# Mutating an antibody Fv against ribosomal protein uL29

The target was large ribosomal subunit protein uL29 from Methanobacteriales: MAILRSKEIWDMEVDEIQDKLVELRAELSKNVSKSAAAGVIENPGKIRELKRTIARVLTILNEKQKEN

The starting binder was an antibody Fv: VH: EVQLLESGGGLVQPGGSLRLSCAASGFDFSVYAMSWVRQAPGKGLEWVSSIYPKADFTYYADSVKGRFTISRDNSKNTLYLQMNSLRAEDTAVYYCARSQRPEGSYDYGLDVWGQGTTVTVSS VL: QAVLTQPASLSASPGASASLTCTLRSGINVGYYSIYWYQQKPGSPPQYLLRYYSDSNKQQGSGVPSRFSGSKDASANAGILLISGLQSEDEADYYCMILINFNLVFGGGTKLTVL

The two are predicted to dock like this:
Amino acid sequence: MAILRSKEIWDMEVDEIQDKLVELRAELSKNVSKSAAAGVIENPGKIRELKRTIARVLTILNEKQKEN
Amino acid sequence: EVQLLESGGGLVQPGGSLRLSCAASGFDFSVYAMSWVRQAPGKGLEWVSSIYPKADFTYYADSVKGRFTISRDNSKNTLYLQMNSLRAEDTAVYYCARSQRPEGSYDYGLDVWGQGTTVTVSS
Amino acid sequence: QAVLTQPASLSASPGASASLTCTLRSGINVGYYSIYWYQQKPGSPPQYLLRYYSDSNKQQGSGVPSRFSGSKDASANAGILLISGLQSEDEADYYCMILINFNLVFGGGTKLTVL
Repeated sequence: MAILRSKEIWDMEVDEIQDKLVELRAELSKNVSKSAAAGVIENPGKIRELKRTIARVLTILNEKQKEN
Repeated sequence: EVQLLESGGGLVQPGGSLRLSCAASGFDFSVYAMSWVRQAPGKGLEWVSSIYPKADFTYYADSVKGRFTISRDNSKNTLYLQMNSLRAEDTAVYYCARSQRPEGSYDYGLDVWGQGTTVTVSS
Repeated sequence: QAVLTQPASLSASPGASASLTCTLRSGINVGYYSIYWYQQKPGSPPQYLLRYYSDSNKQQGSGVPSRFSGSKDASANAGILLISGLQSEDEADYYCMILINFNLVFGGGTKLTVL
């Protein structure tokens, strides 16, 4: 999964951003479930990067959808 | 041929429950987001609920939150809407609709619709 | 205040053009959203027409004639459905829709009469 930068996200329409967020959340959930089943965090770097990317996407999405 | 067929509508009293079904055919149901959209007599379209392909994300209009539950069974190519605590304002034709999402696209256009099933909530 | 506002009715002559507007609530920027358009004839379900985000990012529904096109008027904060070369079968209700906060939101609809 490619890393999304703020400039890239700002260029996306809301529909595209929401679709990407769904993909990222599904990927995070998959990795969290694998770690819970194994009893350890199997790929902590990937989970951390997914959380950071989701946070960045959410921040920009909320700003685009914010009523002014 | 791509088809959606709703069923389960009927007459029910306020506070009652109904379960709507939508049978999908002619396409790979498991990879499409699905929606319920309703239309009260003589009124416009109102989105009710959507569910993502793996049933991992669901969304609801504020007017139905806590009363309606969207679900899907990808093995049966069927979409469901469980409607509880029904009110007179829930009276409408209920449409099942498919969100188009071709590979490399994020298009949320509702490109296939069923014929609708009528729900009437009255004393 | 409604998220999307459409005029209740519009009339136009056969062969002319009709311009249907879908105005977003003040403070919601039309430039950030795809505007989806649907046609509905009496007794039938809606049919998807097209999506417009920009001239380079748009999509025509399957089988929808090219005389249906989308655009935006940024100064009016509105999506526009243009129907050129009006035919009698274009008489219908037209709805706009956007995706916002993971909700699909419809406008109230415009009844187009072809006289």

Binder residues carry H: for the heavy chain or L: for the light chain, and target residues have no prefix. Numbering is sequential along each chain and follows no antibody scheme. Every structure and effect on binding here was computed, not measured.

The site was largely helical. One stretch presented acidic E13, D15 and D19 among V14, Q18 and V22, and another ran from K64 to the terminal N68. In the starting model, the heavy chain lay along the first stretch and the light chain reached both. Each trial was compared with the baseline, the best design up to that point.

## Trial 1: L:Y33F

L:Y33 in CDR-L1 rested against V14, and phenylalanine removed its hydroxyl. Carrying L:Y33F, the binder was predicted to attach more firmly, and this became the baseline. The ring kept V14 and also met Q65. Without a hydroxyl to solvate, it probably settled more easily between them.

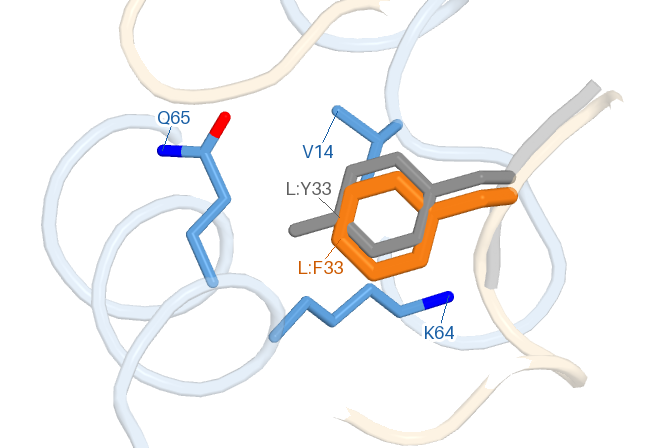
L:Y33F beside V14, K64 and Q65, with the old side chain gray, the new one orange and target residues blue. Dashes in these pictures mark polar contacts in a single prediction; the text counts only contacts that most of the models share.

## Trial 2: H:A55D

H:A55 in CDR-H2 had no lasting contact with the target. H:A55D impaired predicted binding and was dropped. The aspartate formed a hydrogen bond to S29, but H:F57 lost its packing against V22. The new bond apparently did not repay that hydrophobic loss.

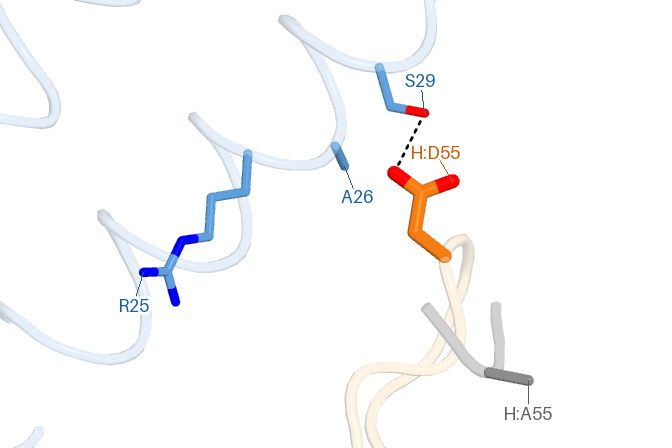
H:A55D near R25, A26 and S29, with the old binder superimposed on the new pose.

## Trial 3: H:S105R

H:S105 in CDR-H3 only grazed D19. The H:S105R form gripped the target more tightly in the model and was carried forward. The arginine found no steady partner, while H:Y108 gained packing against Q18 and H:Y106 lost E13, D15 and E16. Attraction to the acidic surface may have helped, but the contacts did not explain the gain.

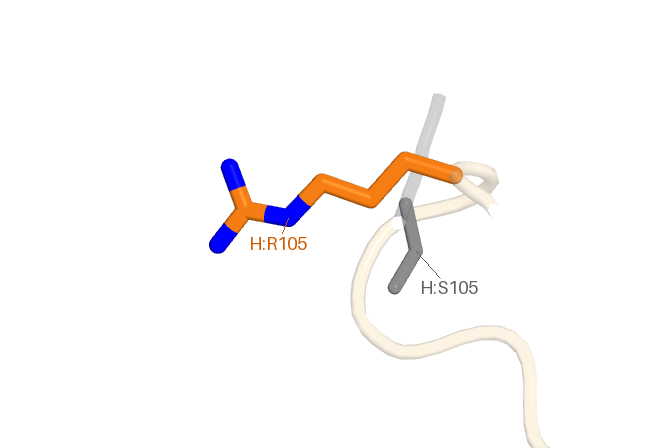
H:S105R, with no target residue near enough to draw.

## Trial 4: H:Y52Q

H:Y52 in CDR-H2 leaned on V22. Relative to the baseline, H:Y52Q weakened the computed association and was not kept. Glutamine still touched V22. Elsewhere, H:F57 gained contact with A26 and L:F102 a backbone hydrogen bond to Q18, while H:Y108 lost Q18 and L:F102 lost L61. A flexible amide probably covered the valine less well than a broad ring.

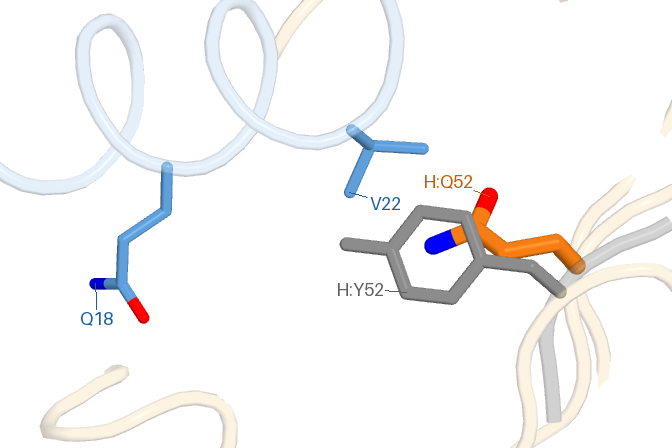
H:Y52Q beside Q18 and V22.

## Trial 5: L:I100L

L:I100 in CDR-L3 lay against Q65. With leucine there, the binder was expected to bind less readily, so isoleucine stayed. The Q65 contact survived and L:F102 gained a backbone hydrogen bond to Q18, but H:Y108 lost Q18 and L:G27 lost its backbone bond to N68. Moving the side chain's branch point may have shifted the neighboring loops.

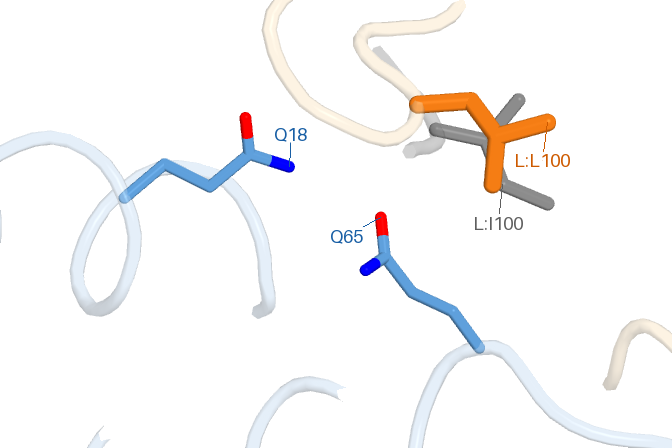
L:I100L beside Q18 and Q65.

## Trial 6: L:F102R

L:F102 in CDR-L3 nestled against Q18, L21 and L61. Carrying L:F102R, the binder was predicted to attach far less firmly, and the baseline stood. No reliable pose emerged, so new contacts could not be read. A long, positive side chain was plausibly a poor match for the target's leucines and nearby R25.

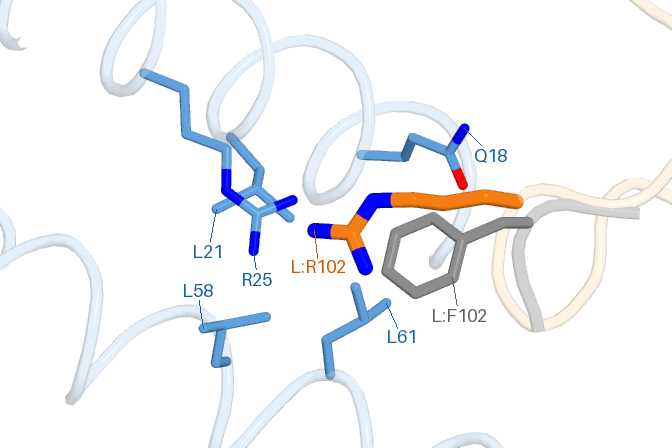
L:F102R superimposed on the earlier pose, with Q18, L21, R25, L58 and L61.

## Trial 7: L:F102S

The same ring, touching Q18, L21 and L61, was next exchanged for serine. L:F102S improved predicted binding and entered the baseline. Serine gave up the leucine contacts and made a hydrogen bond to Q18. Hydrophobic bulk was evidently dispensable here, so arginine's problem had probably been its length or charge rather than the missing ring.

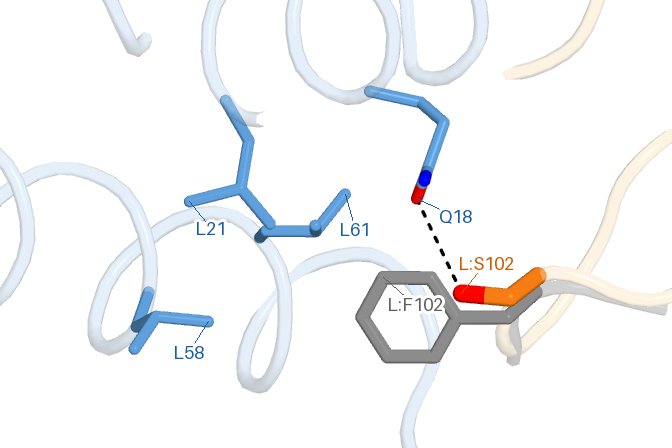
L:F102S with Q18, L21, L58 and L61.

## Trial 8: H:Y52H

H:Y52, still resting on V22, was changed to histidine. The H:Y52H form held the target less tightly in the model and was set aside. Histidine kept the contact, as glutamine had. Both results suggested that merely reaching V22 was not enough, and that tyrosine's larger face covered it better.

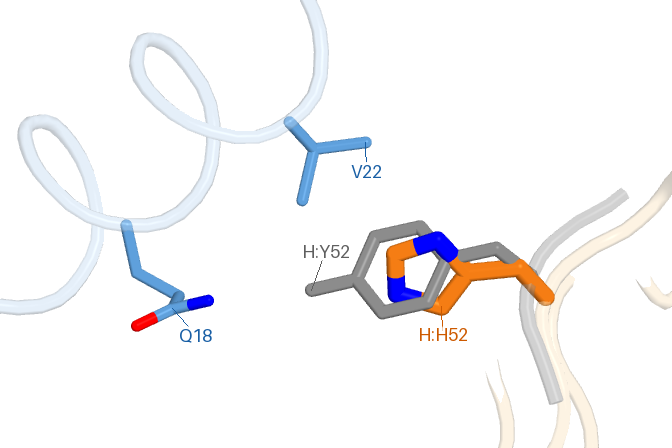
H:Y52H beside Q18 and V22.

## Trial 9: L:N101Y

L:N101 in CDR-L3 lay against Q65 and engaged it through backbone and side-chain hydrogen bonds. Relative to the baseline, L:N101Y greatly weakened the computed association and was discarded. The variant could not be placed with confidence. Tyrosine was likely too bulky to reproduce the compact amide's bonding geometry.

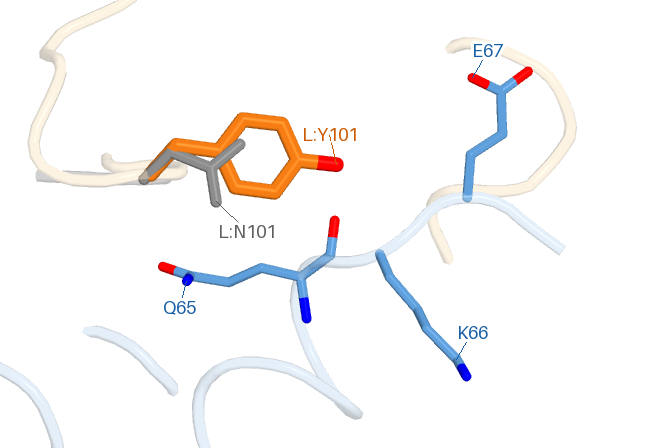
L:N101Y superimposed on the earlier pose, with Q65, K66 and E67.

## Trial 10: H:A55D

H:A55 still had no steady partner when aspartate was tried on a baseline that now included H:S105R/L:F102S. The binder was expected to bind far less readily, and alanine stayed. This time aspartate made no lasting contact, and H:F57 again lost V22. The same loss without the S29 bond might account for the larger penalty.

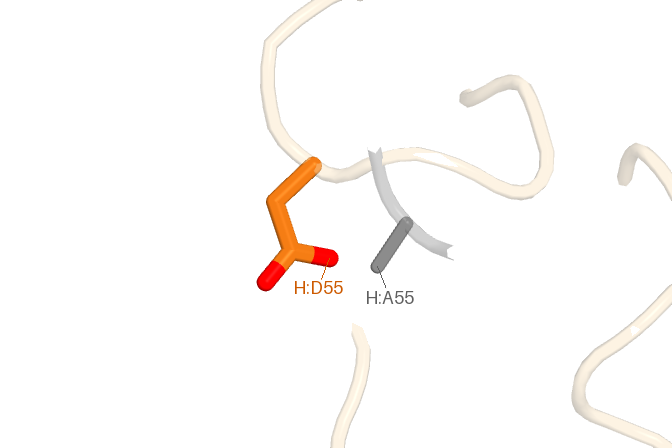
H:A55D, with no target residue close enough to show.

## Trial 11: H:F57I

H:F57 in CDR-H2 covered V22 and R25. Carrying H:F57I, the binder was predicted to attach about as firmly, and the baseline was unchanged. Isoleucine kept V22 but not R25, while H:Y59 gained a hydrogen bond to Q18. These changes may have cancelled, with either hydrophobic side chain serving V22.

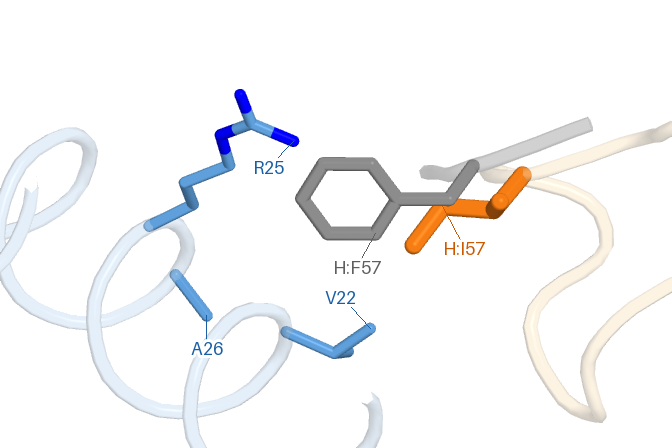
H:F57I beside V22, R25 and A26.

## Trial 12: L:N29S

L:N29 in CDR-L1 made no persistent contact with the target. L:N29S severely impaired predicted binding and was dropped. Serine made none either, so the contacts offered no explanation. The asparagine may have shaped a loop whose other residues did touch the target.

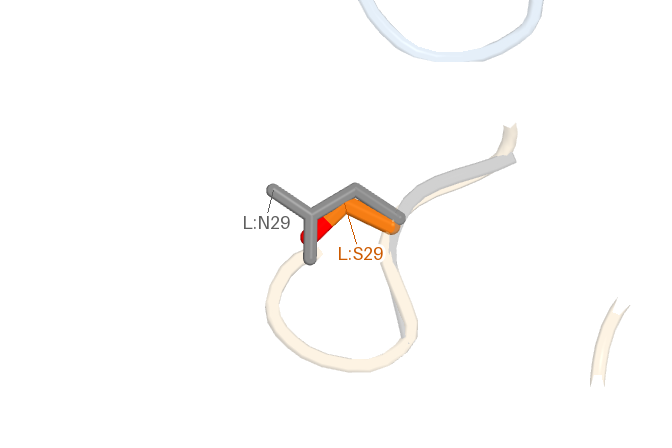
L:N29S, with no target residue near enough to draw.

## Trial 13: H:R105S

H:R105, which had no steady partner, was returned to serine. The H:R105S form gripped the target about as tightly in the model, and the baseline kept arginine. Serine again just brushed D19. Arginine's earlier advantage thus seemed to depend on the background, which had since acquired L:F102S.

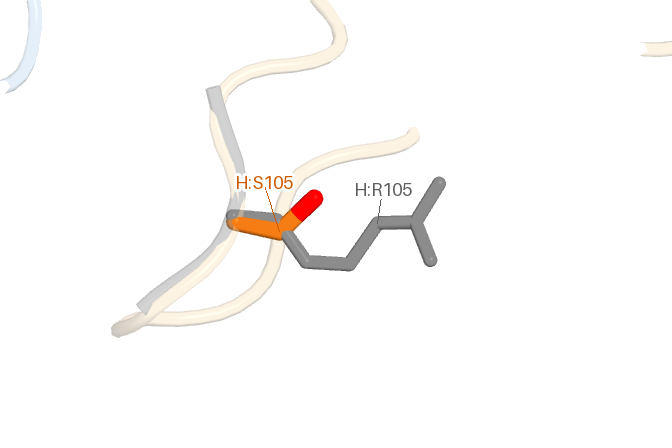
H:R105S, with no target residue close enough to show.

## Trial 14: L:Y53N

L:Y53 in CDR-L2 pressed against E13, which L:S34, L:R51 and L:N57 also held. Relative to the baseline, L:Y53N sharply weakened the computed association and was not kept. No trustworthy pose was found. The ring probably sheltered the polar bonds around E13 in a way the shorter asparagine could not.

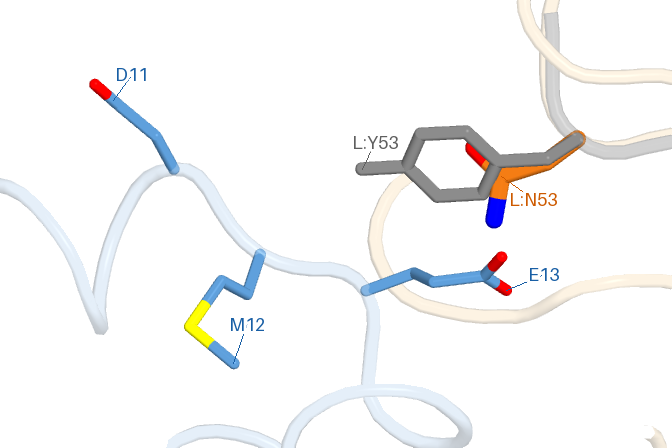
L:Y53N superimposed on the earlier pose, with D11, M12 and E13.

## Trial 15: L:G27Y

L:G27 in CDR-L1 was hydrogen-bonded to N68, backbone to backbone. With tyrosine there, the binder was expected to bind less readily, so glycine stayed. The ring lay against E67 and N68, but the backbone bond was gone. Glycine's small size or flexibility probably let the main chains meet.

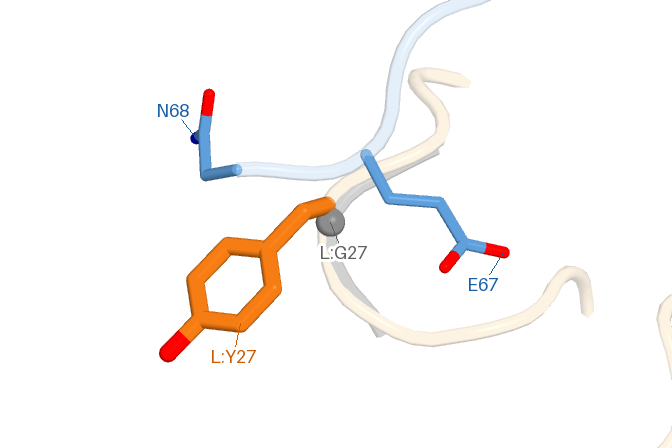
L:G27Y beside E67 and N68.

## Trial 16: L:Y32K

L:Y32 in CDR-L1 rested on K64, and its backbone bonded to that of V14. Carrying L:Y32K, the binder was predicted to attach far less firmly, and the mutation was discarded. Its pose was uncertain. Either the loss of the ring or repulsion from K64 could have been responsible.

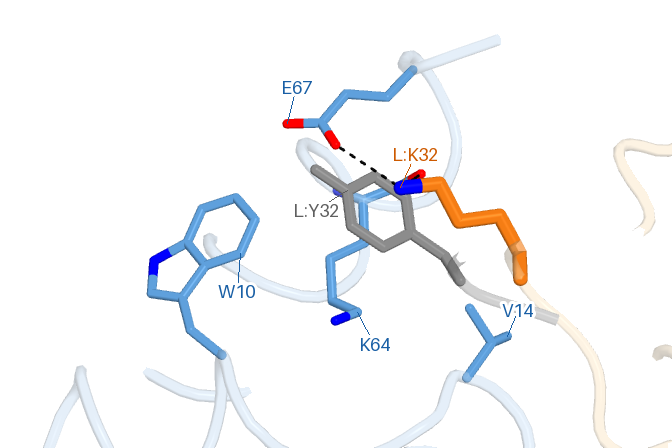
L:Y32K with W10, V14, K64 and E67.

## Trial 17: L:Y32M

The same tyrosine, partner to V14 and K64, was replaced by uncharged methionine. L:Y32M greatly impaired predicted binding, and tyrosine stayed. Again there was no dependable pose. Repulsion could not explain both results, which pointed to the aromatic side chain, perhaps as a platform for K64 that also positioned the backbone bond.

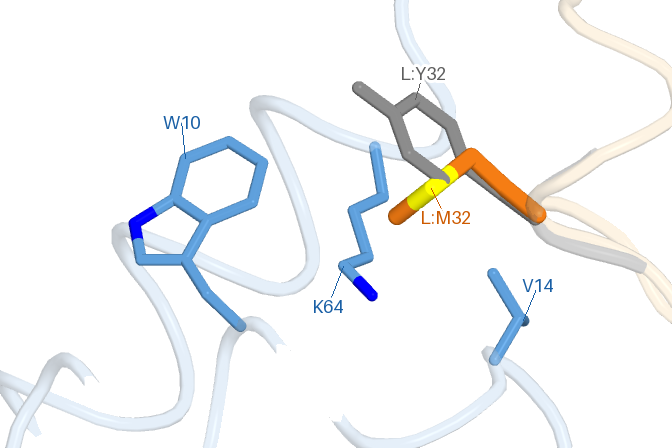
L:Y32M superimposed on the earlier pose, with W10, V14 and K64.

## Trial 18: L:F33V

L:F33 in CDR-L1 spanned V14 and Q65. The L:F33V form held the target far less tightly in the model and was dropped. No convincing pose emerged. Valine was probably too short to fill a space that had accepted tyrosine and favored phenylalanine.

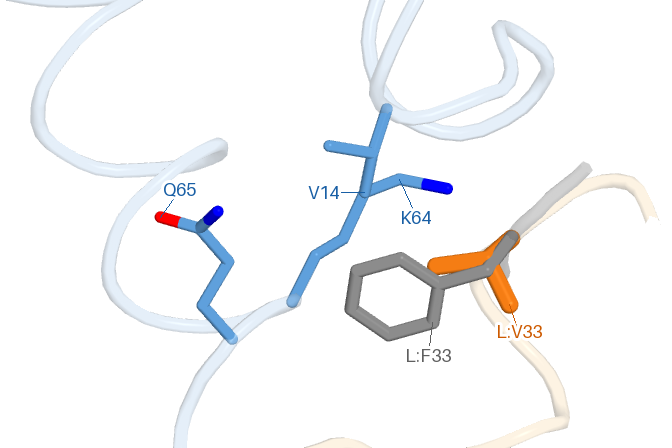
L:F33V beside V14, K64 and Q65.

## The final design and what the target favored

The best design carried L:Y33F/H:S105R/L:F102S: VH: EVQLLESGGGLVQPGGSLRLSCAASGFDFSVYAMSWVRQAPGKGLEWVSSIYPKADFTYYADSVKGRFTISRDNSKNTLYLQMNSLRAEDTAVYYCARSQRPEGRYDYGLDVWGQGTTVTVSS VL: QAVLTQPASLSASPGASASLTCTLRSGINVGYFSIYWYQQKPGSPPQYLLRYYSDSNKQQGSGVPSRFSGSKDASANAGILLISGLQSEDEADYYCMILINSNLVFGGGTKLTVL

Its predicted binding was far better than that of the starting design, and its interface was modelled with moderate confidence.

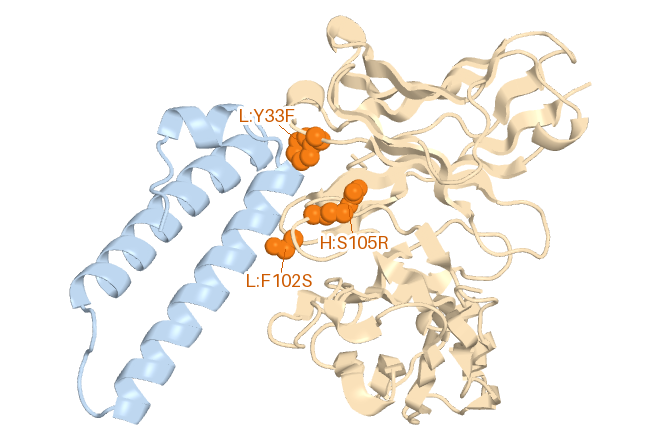
The final complex, with the target pale blue, the binder pale orange and side chains that differ from the start as orange spheres.

The predictions favored an interface carried mainly by the light chain, with aromatic side chains at its center: tyrosine at L:32 against K64, phenylalanine at L:33 across V14 and Q65, and tyrosine at L:53 against E13. Around these they favored compact hydrogen-bonding residues, namely asparagine at L:101 for Q65, serine at L:102 for Q18 and glycine at L:27 for the N68 backbone. Isoleucine was preferred to leucine at L:100. The salt bridges from L:R51 to E13 and L:R25 to E67 persisted but were never tested.

On the heavy chain, the predictions favored covering V22, with tyrosine at H:52 and either phenylalanine or isoleucine at H:57. Arginine and serine served about equally at H:105 in the final background.

The changes to avoid, by the same predictions, were stripping the rings from L:32, L:33 or L:53, adding bulk at L:27 or L:101, and placing arginine at L:102 or aspartate at H:55. The models also favored keeping L:N29, even though it had no steady contact with the target.